The target is an L,D-transpeptidase catalytic domain-containing protein from Spirochaetia. Its site takes in strand residues Ile96 to Tyr100, the neighboring stretch through Ser110, Asp217 to Pro222, and a loop around Thr39.

Target sequence: MQDSVDFPVGQNNRLLTENREAYDRRDLKALAKALLSETQLYGIVIWKSRHKLAVFDQRGVELLSFDAGIGGDSEGGQKPKQYEYDGRTPEGIYRIFRFYTLDALKESESYKELAKLNGFYLTAKLGYSLYGKPGKDAGKNVFGPRFYGIDYPAASDIWRYRQALKAGDVPEDKKRKLPMRIGSGIAIHGTNDPASVGKTFGSGCIRLLNEDIIKLDPFMNPGMPVIIFP

The binder is a nanobody, which starts as: QVQLVESGGGLVQAGGSLRLSCAASGSITDILPMGWYRQAPGKQRELVATISFGGTTLYADSVKGRFTISRDNAKNTVYLQMNSLKPEDTAVYYCRHDIFIRRVWTSYWGQGTQVTVSS

Folding the sequences together gives this model.
């Protein structure tokens, strides 16, 4: 466990707790009123059970809707993310904190970071990665043309993880001889595997078709809320 | 810090045309969309048109075919050509420009320019 020098990105994100009743009712109108403003015009809602991602406005009206790939485990895939490598997509209310795009100058930070992420899996496939293991590489351009990081784990995720630790419900990381970490690095991104969109498959990130994620461009804002329903 | 300079609003008769400009200065990146939004009295601010760095455009259905967005990357300027104006186009029009520097993503908005379309 690495708790002395690392602070989870969303540790101060209490949006789910603050909006629990509206979230439980799936009341998008109430959530839009609580989360949006004059300078935060739009949000993203993800319906895990429907495999859909939509943009919503200040009235809670869904403006665009796309098929989405979500993560899952072999037992059901619809449980919220609890720990690293569980393959699950989180549930709750998050904010976008990281933005990378290939629609930018090659010298820009955003382009270089996404090119590195996409090239990392290519390099790993050719045997130059830290993983170095055949069959673990996902191939070229795994993340597609856009990468929007969300602030999982939020405060509610951290609280739930700590309860699971106390109950002995977090599996051991066999190499570290410690419980699995809570995990991080959840994003909405494109894909090099369009067949996985609309499916429960793979890691906990949310995958869109590349042409669909590009259509999000005009709606994206720093700190844009992302609501993830079961 | 980015400063946005908007121009081109005003009063125009229905069927007329206006051209809005928004020039951005300061610490600029080339990576994020630029565009126009509008807010009529008593209504929510809404998207009018955006254009990506690579030139991909999106228009609201209510303005498609009448409005044209363009950008000049060398000048960091976005334009909105508004033709065949209708009274329902009356609103304050806001320019938006986003910046991404050192993993910090920031949106800047202009102060708005009034467009009034009379019958």
């Amino acid at each position: 466990m690495q708790d002395s020098v690392d602070f989870p990105v969303g540790q101060n994100n209490r949006l789910l707790t603050e909006n629990r009743e509206a979230y439980d009712r799936r009341d998008l109108k109430a959530l839009a009123k609580a989360l949006l403003s004059e300078t935060q015009l739009y949000g993203i809602v993800i319906w895990k059970s429907r495999h859909k991602l939509a943009v919503f406005d200040q009235r809670g009206v869904e403006l665009l809707s796309f098929d989405a790939g979500i993560g899952g485990d072999s037992e059901g895939g619809q449980k919220p993310k609890q720990y690293e490598y569980d393959g699950r997509t989180p549930e709750g209310i998050y904010r976008i904190f990281r933005f990378y795009t290939l629609d930018a100058l090659k010298e820009s930070e955003s382009y270089k970071e996404l090119a590195k992420l996409n090239g990392f899996y290519l390099t790993a496939k050719l045997g130059y990665s830290l993983y170095g293991k055949p069959g673990k590489d996902a191939g070229k351009n795994v993340f597609g043309p856009r990468f929007y990081g969300i602030d999982y784990p939020a405060a509610s995720d951290i609280w739930r993880y700590r309860q699971a630790l106390k109950a002995g419900d977090v599996p051991e990381d066999k190499k570290r001889k410690l419980p699995m970490r809570i995990g991080s690095g959840i994003a909405i991104h494109g894909t090099n595997d369009p067949a996985s969109v609309g499916k429960t498959f793979g890691s906990g990130c949310i995958r869109l078709l590349n042409e669909d994620i590009i259509k999000l461009d005009p709606f994206m804002n720093p700190g844009m809320p992302v609501i993830i329903f079961p | 810090q980015v400063q946005l300079v908007e121009s081109g609003g005003g009063l125009v008769q229905a069927g007329g045309s206006l051209r809005l400009s928004c020039a951005a200065s300061g610490s600029i990146t080339d990576i994020l969309p630029m565009g126009w939004y509008r807010q009529a009295p008593g209504k929510q601010r809404e998207l009018v048109a955006t254009i990506s760095f690579g030139g991909t455009t999106l228009y609201a259905d209510s303005v498609k075919g009448r409005f044209t967005i363009s950008r000049d990357n060398a000048k960091n300027t976005v334009y909105l050509q508004m033709n065949s104006l209708k009274p329902e186009d009356t609103a304050v029009y806001y320019c938006r420009h986003d910046i991404f520097i050192r993993r910090v993503w920031t949106s800047y908005w202009g102060q708005g320019t009034q467009v009034t379309v009379s019958s």

Numbering is sequential along each chain, not antibody-style. Structures and outcomes all come from computation, and none is a laboratory measurement. Each round mutates the baseline, the best binder so far.

## Round 1: CDR1 and CDR3

Does Pro33Asn/Arg103Gly make the nanobody a weaker binder?

Prediction: No, binding is about the same, and the starting design remains the baseline.

Pro33 only grazes target Asp217, whereas Asn33 hydrogen-bonds to its backbone. Gly103 keeps a backbone hydrogen bond to target Glu109 but gives up the arginine's salt bridge to it. Gain and loss may cancel.

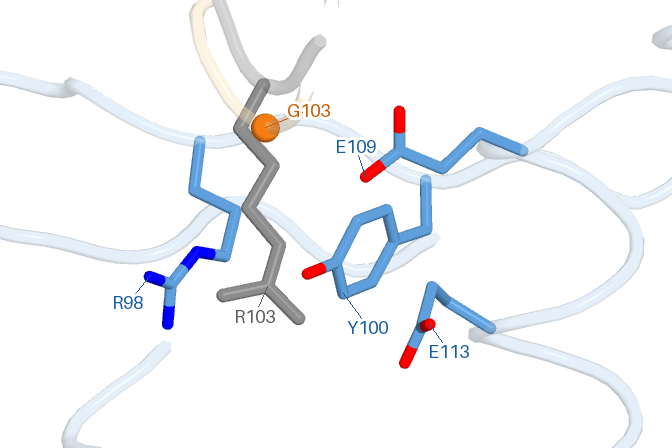
Arg103Gly, old side chain gray and new residue orange, with target Arg98, Tyr100, Glu109 and Glu113 in blue. Here and below, any dashes link polar atoms that lie close in one sampled model; the text follows the consensus of the predictions, so the two can differ.

## Round 2: Along CDR3

Does Phe100Gln/Ile101Val/Ser107Glu weaken the interaction?

Prediction: Yes, it weakens, so the baseline stands.

Phe100 packs against target Tyr100, Glu109 and Ser110. Ile101 merely brushes target Glu109, and Ser107 brushes Asn221 and Pro222. The variant cannot be placed reliably, so contacts cannot show which mutation is responsible.

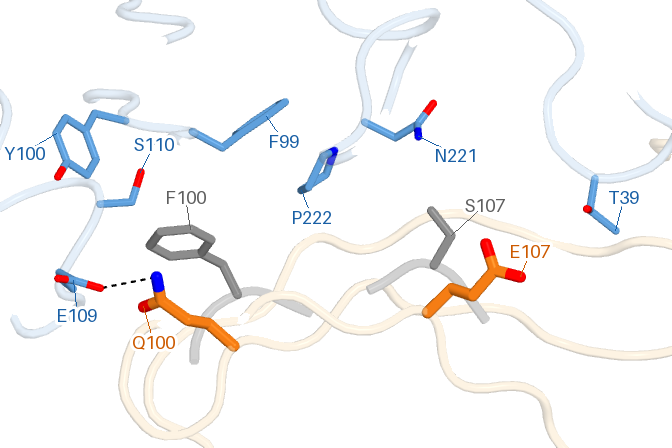
Phe100Gln and Ser107Glu, with target Tyr100, Glu109, Ser110, Asn221 and Pro222.

## Round 3: Two smaller residues

Does Phe53Ser/Arg103Gly bring stronger binding than the baseline?

Prediction: No, binding weakens, and neither mutation is kept.

The variant's position on the target is uncertain. In the baseline, CDR2's Phe53 rests on target Ala104 and Leu105, a nonpolar patch that serine could hardly cover. That is a plausible cause, although the salt bridge to target Glu109 is removed too.

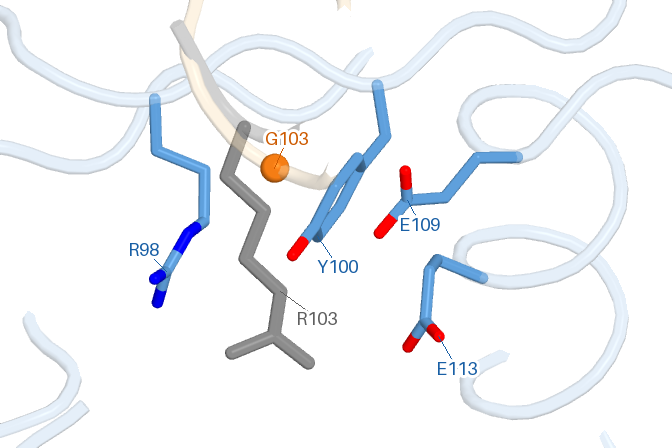
Arg103Gly, with target Arg98, Tyr100, Glu109 and Glu113.

## Round 4: All three loops

Does Leu32Met/Gly54Arg/Ser107Arg strengthen the binder's hold?

Prediction: No, binding gets far weaker. The baseline is unchanged.

Beforehand, Leu32 packs against target Phe99, Gly54's backbone hydrogen-bonds to target Asp103, and Ser107 lies at the edge of the interface. The long arginines may be hard to accommodate, but no dependable arrangement emerges to confirm this.

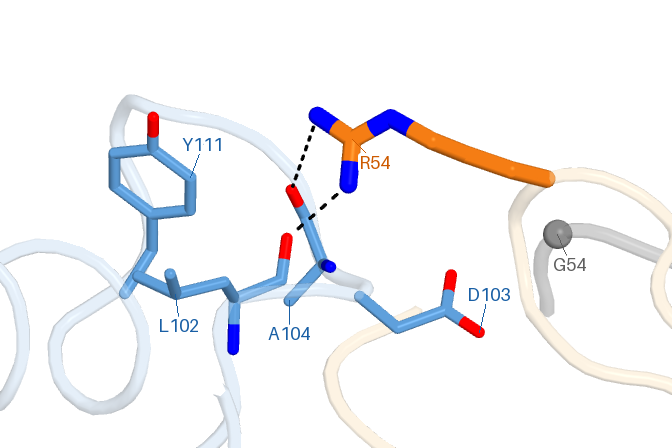
Gly54Arg, with target Leu102, Asp103, Ala104 and Tyr111.

## Round 5: Two asparagines

Does the Leu32Asn/Asp98Asn variant gain or lose affinity?

Prediction: It gains a great deal and becomes the baseline.

Asp98 makes only glancing contact with target Met220 and Pro222. Asn98 hydrogen-bonds to target Asn221 and packs against Pro222, perhaps because a neutral amide is easier to bury than a carboxylate. Asn32 touches target Phe99 more lightly than leucine does. Elsewhere, binder Asp30 gains a hydrogen bond to target Ser108, and binder Arg96 trades its bond to the Met220 backbone for one to Thr39's. Neither mutation can be credited alone.

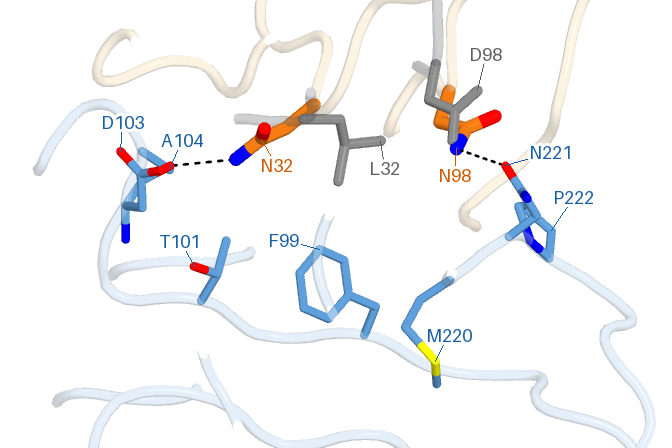
Asp98Asn and Leu32Asn, with target Phe99, Asp103, Asn221 and Pro222.

## Round 6: CDR1 and CDR2

What does Pro33Gly/Gly54Ile do to binding?

Prediction: Decline. The round 5 design stays the baseline.

Gly33 loses proline's light contact with target Asp217 and Met220. Ile54 packs against target Asp103 in place of glycine's backbone hydrogen bond, probably a poor exchange beside a charged group. Binder Asp30 also loses its bond to target Ser108.

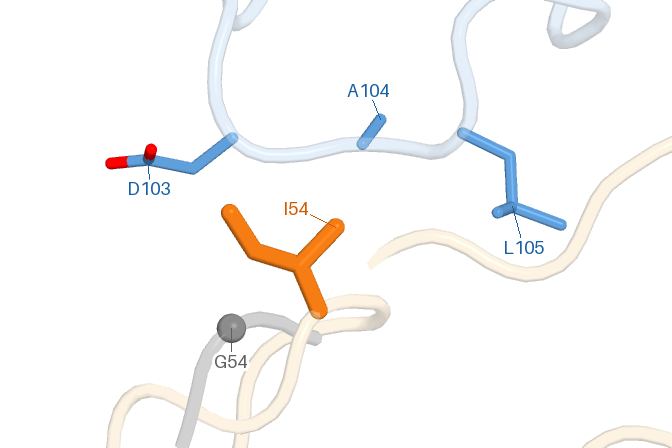
Gly54Ile, with target Asp103, Ala104 and Leu105.

## Round 7: Positions 52 and 102

Does Ser52Leu/Arg102Asn make this a weaker binder?

Prediction: Yes, much weaker, and the pair is dropped.

Ser52 sits just within reach of target Asp103. Leu52 presses against both Asp103 and Asp217, acidic partners ill suited to a hydrocarbon. Asn102 loses the backbone hydrogen bond that Arg102 makes to target Glu109. Binder Arg103 gains a salt bridge to Glu109, evidently without making up the difference.

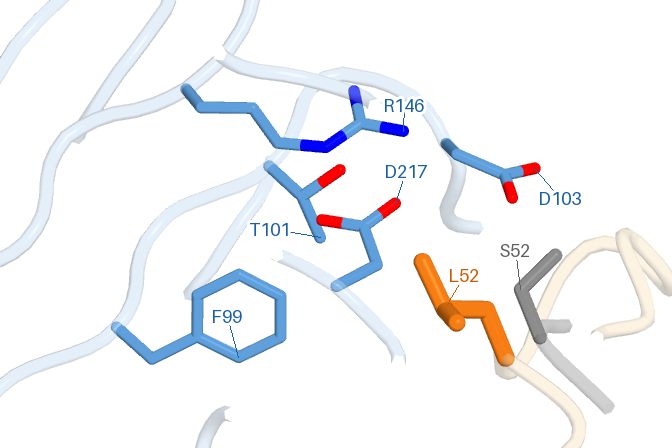
Ser52Leu, with target Asp103, Arg146 and Asp217.

## Round 8: Positions 100 and 103

Does Phe100Leu/Arg103Tyr weaken the interaction?

Prediction: Yes, it weakens greatly. The baseline holds.

Leu100 scarcely reaches target Ser110, where Phe100 packs. In this baseline, Arg103 forms a salt bridge with target Glu113 and a backbone hydrogen bond to Glu109. Tyr103 offers only packing on Glu109. Binder Asn98 also loses its bond to target Asn221, suggesting a disturbance along CDR3.

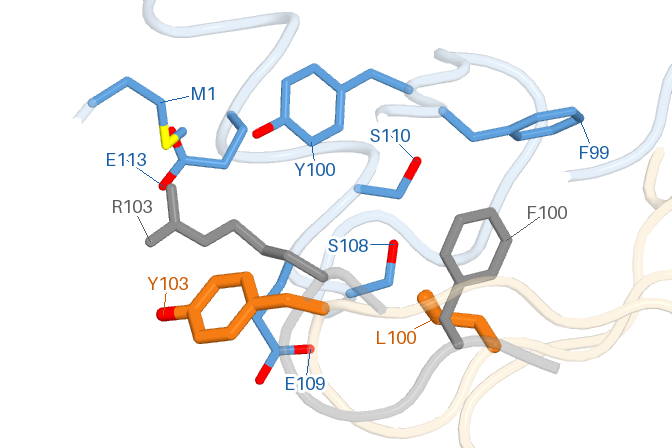
Arg103Tyr and Phe100Leu, with target Ser108, Glu109, Ser110 and Glu113.

## Round 9: Positions 33, 100 and 103

Does Pro33Asn/Phe100Gln/Arg103Gly bring stronger binding than the baseline?

Prediction: Yes, far stronger binding results. All three mutations join the baseline.

Asn33 hydrogen-bonds to the backbone of target Asp217 and Met220, which proline only skims. Gln100 gives up packing on target Ser110 to bond with the Phe99 backbone and rest against Tyr100. Gly103 loses the salt bridge to target Glu113, but its backbone now bonds to Arg98 as well as Glu109.

Amides suit exposed backbone because they both donate and accept hydrogen bonds. Yet each mutation has already appeared in a variant with no predicted gain, so the benefit seems to depend on the combination, the round 5 background, or both.

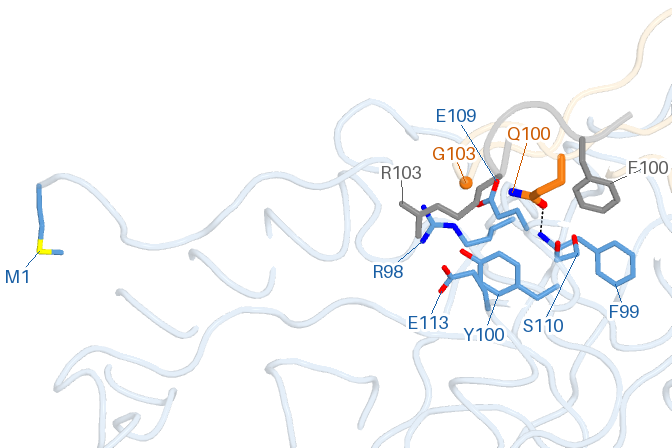
Arg103Gly and Phe100Gln, with target Arg98, Phe99, Tyr100 and Glu109.

## Round 10: Positions 98 and 103

Does Asn98Gly/Gly103Arg strengthen the binder's hold?

Prediction: No, binding gets weaker, leaving the round 9 design as the baseline.

Arg103 keeps glycine's backbone bonds, adds packing and restores the salt bridge to target Glu113. Gly98, however, loses the hydrogen bond to target Asn221 and most contact with Pro222. That loss is the likelier cause, though it is not tested alone.

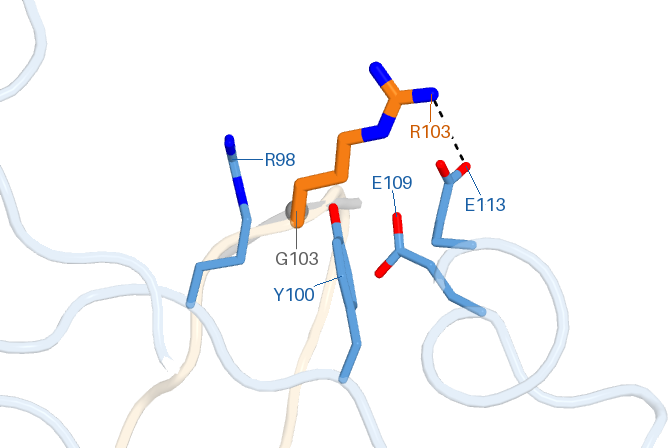
Gly103Arg, with target Arg98, Tyr100, Glu109 and Glu113.

## Round 11: CDR2 and CDR3

Does the Leu58Val/Arg96Tyr/Trp105Tyr variant gain or lose affinity?

Prediction: It loses a great deal and is set aside.

Trp105 packs among target Ile96, Arg98, Phe99, Tyr148 and Met220 to Pro222, and bonds backbone to backbone with Phe97. The smaller Tyr105 loses that bond and packs only against target Phe99, Ser110 and Pro222. Val58 keeps target Pro218 but no longer reaches Tyr42 or Phe219. Tyr96 loses the arginine's bond to the target's Thr39 backbone. All three losses may contribute.

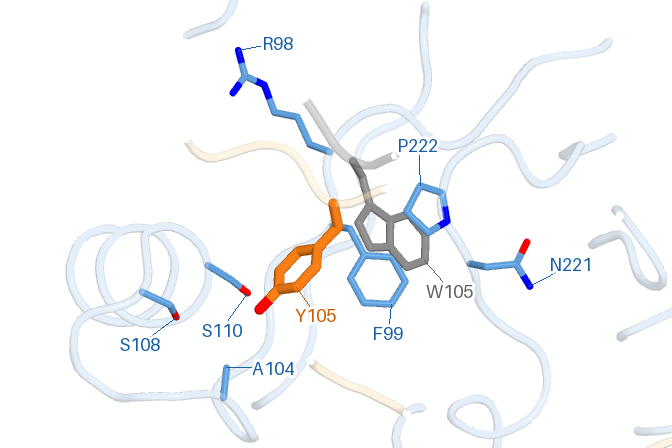
Trp105Tyr, with target Arg98, Phe99, Ser110 and Pro222.

## Round 12: Three CDR3 positions

What does Asn98Tyr/Gly103Thr/Thr106Val do to binding?

Prediction: Decline, and a steep one. The baseline stays.

Tyr98 packs against target Asn221 and Pro222 without asparagine's hydrogen bond. Thr103 loses glycine's backbone bonds to target Arg98 and Glu109, while Val106, like threonine, hardly meets target Pro222. The binder shifts on the target, possibly to accommodate the added bulk.

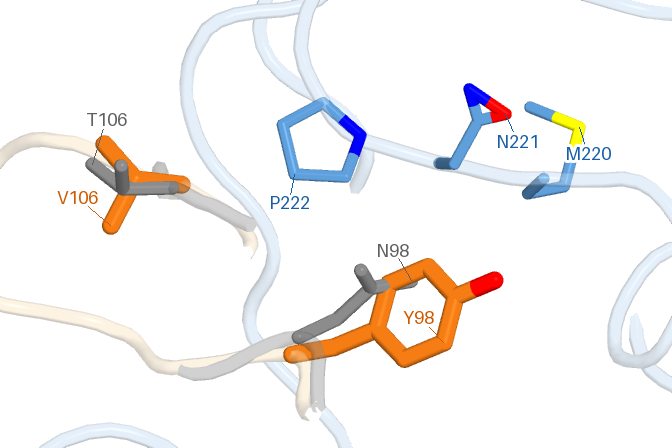
Asn98Tyr and Thr106Val, with target Met220, Asn221 and Pro222.

## Round 13: Two serines

Does Gly54Ser/Gly103Ser make this a weaker binder?

Prediction: No, binding is essentially unchanged, and the baseline keeps its glycines.

Ser103 preserves the backbone bonds and adds hydrogen bonds to target Tyr100 and Glu109. Ser54 loses the backbone bond to target Asp103, and binder Asp30 loses bonds to target Glu109 and Ser110. These changes may offset one another.

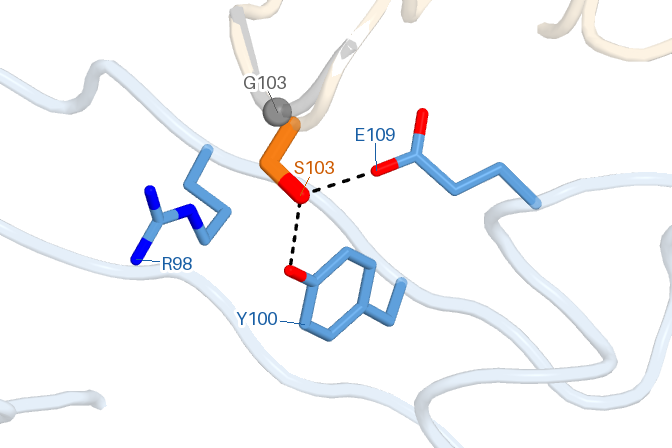
Gly103Ser, with target Arg98, Tyr100 and Glu109.

## Round 14: Positions 29, 98 and 102

Does Thr29Arg/Asn98Ile/Arg102Lys weaken the interaction?

Prediction: Yes, it weakens sharply, and the mutations are discarded.

Arg29 loses threonine's packing on target Glu107 and Ser108. Ile98 packs against target Phe99 and Pro222, but its side chain cannot hydrogen-bond to Asn221. Lys102 keeps the positive charge yet loses the backbone bond to target Glu109. The binder also shifts, making the cause hard to assign.

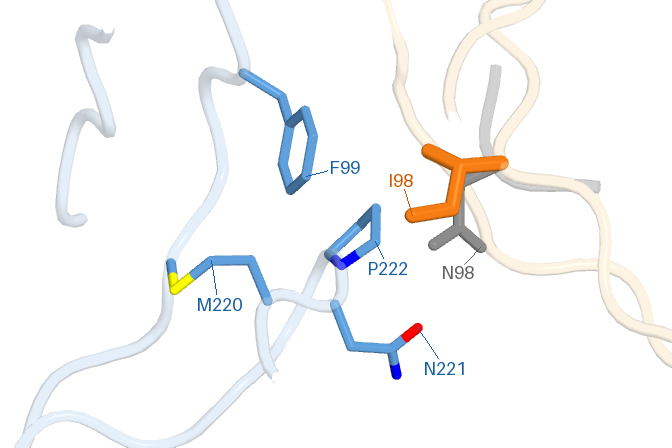
Asn98Ile, with target Phe99, Met220, Asn221 and Pro222.

## What this target wants

The best design is that of round 9, carrying Leu32Asn/Pro33Asn/Asp98Asn/Phe100Gln/Arg103Gly. It is predicted to bind far better than the start, with a confidently modelled interface.

Final sequence: QVQLVESGGGLVQAGGSLRLSCAASGSITDINNMGWYRQAPGKQRELVATISFGGTTLYADSVKGRFTISRDNAKNTVYLQMNSLKPEDTAVYYCRHNIQIRGVWTSYWGQGTQVTVSS

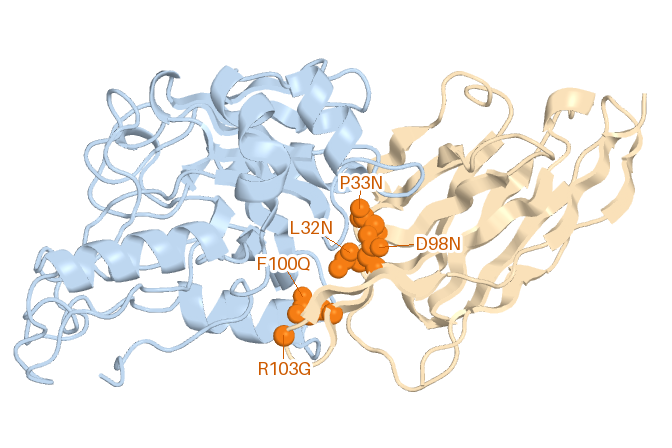
The final complex, target pale blue and binder pale orange, with side chains that differ from the start as orange spheres.

The predictions favor a large aromatic anchor, binder Trp105, between target Phe99 and Pro222. Nonpolar support comes from binder Phe53 on target Ala104 and Leu105, and binder Leu58 on target Tyr42, Pro218 and Phe219.

Around these, they favor neutral amides: binder Asn98 for target Asn221, Asn33 for the Asp217 and Met220 backbone, and Gln100 for the Phe99 backbone, with Asn32 alongside. Binder Arg96 bonds to target Thr39, and the backbone of binder Arg102 and Gly103 holds target Glu109. Glycine or serine suits position 103, where a salt bridge appears dispensable.

They disfavor shrinking the nonpolar anchors, replacing binder Asn98 or Arg102, and putting bulky residues at binder positions 52 and 54 beside target Asp103. Because every round combines mutations, these preferences for single positions remain inferences.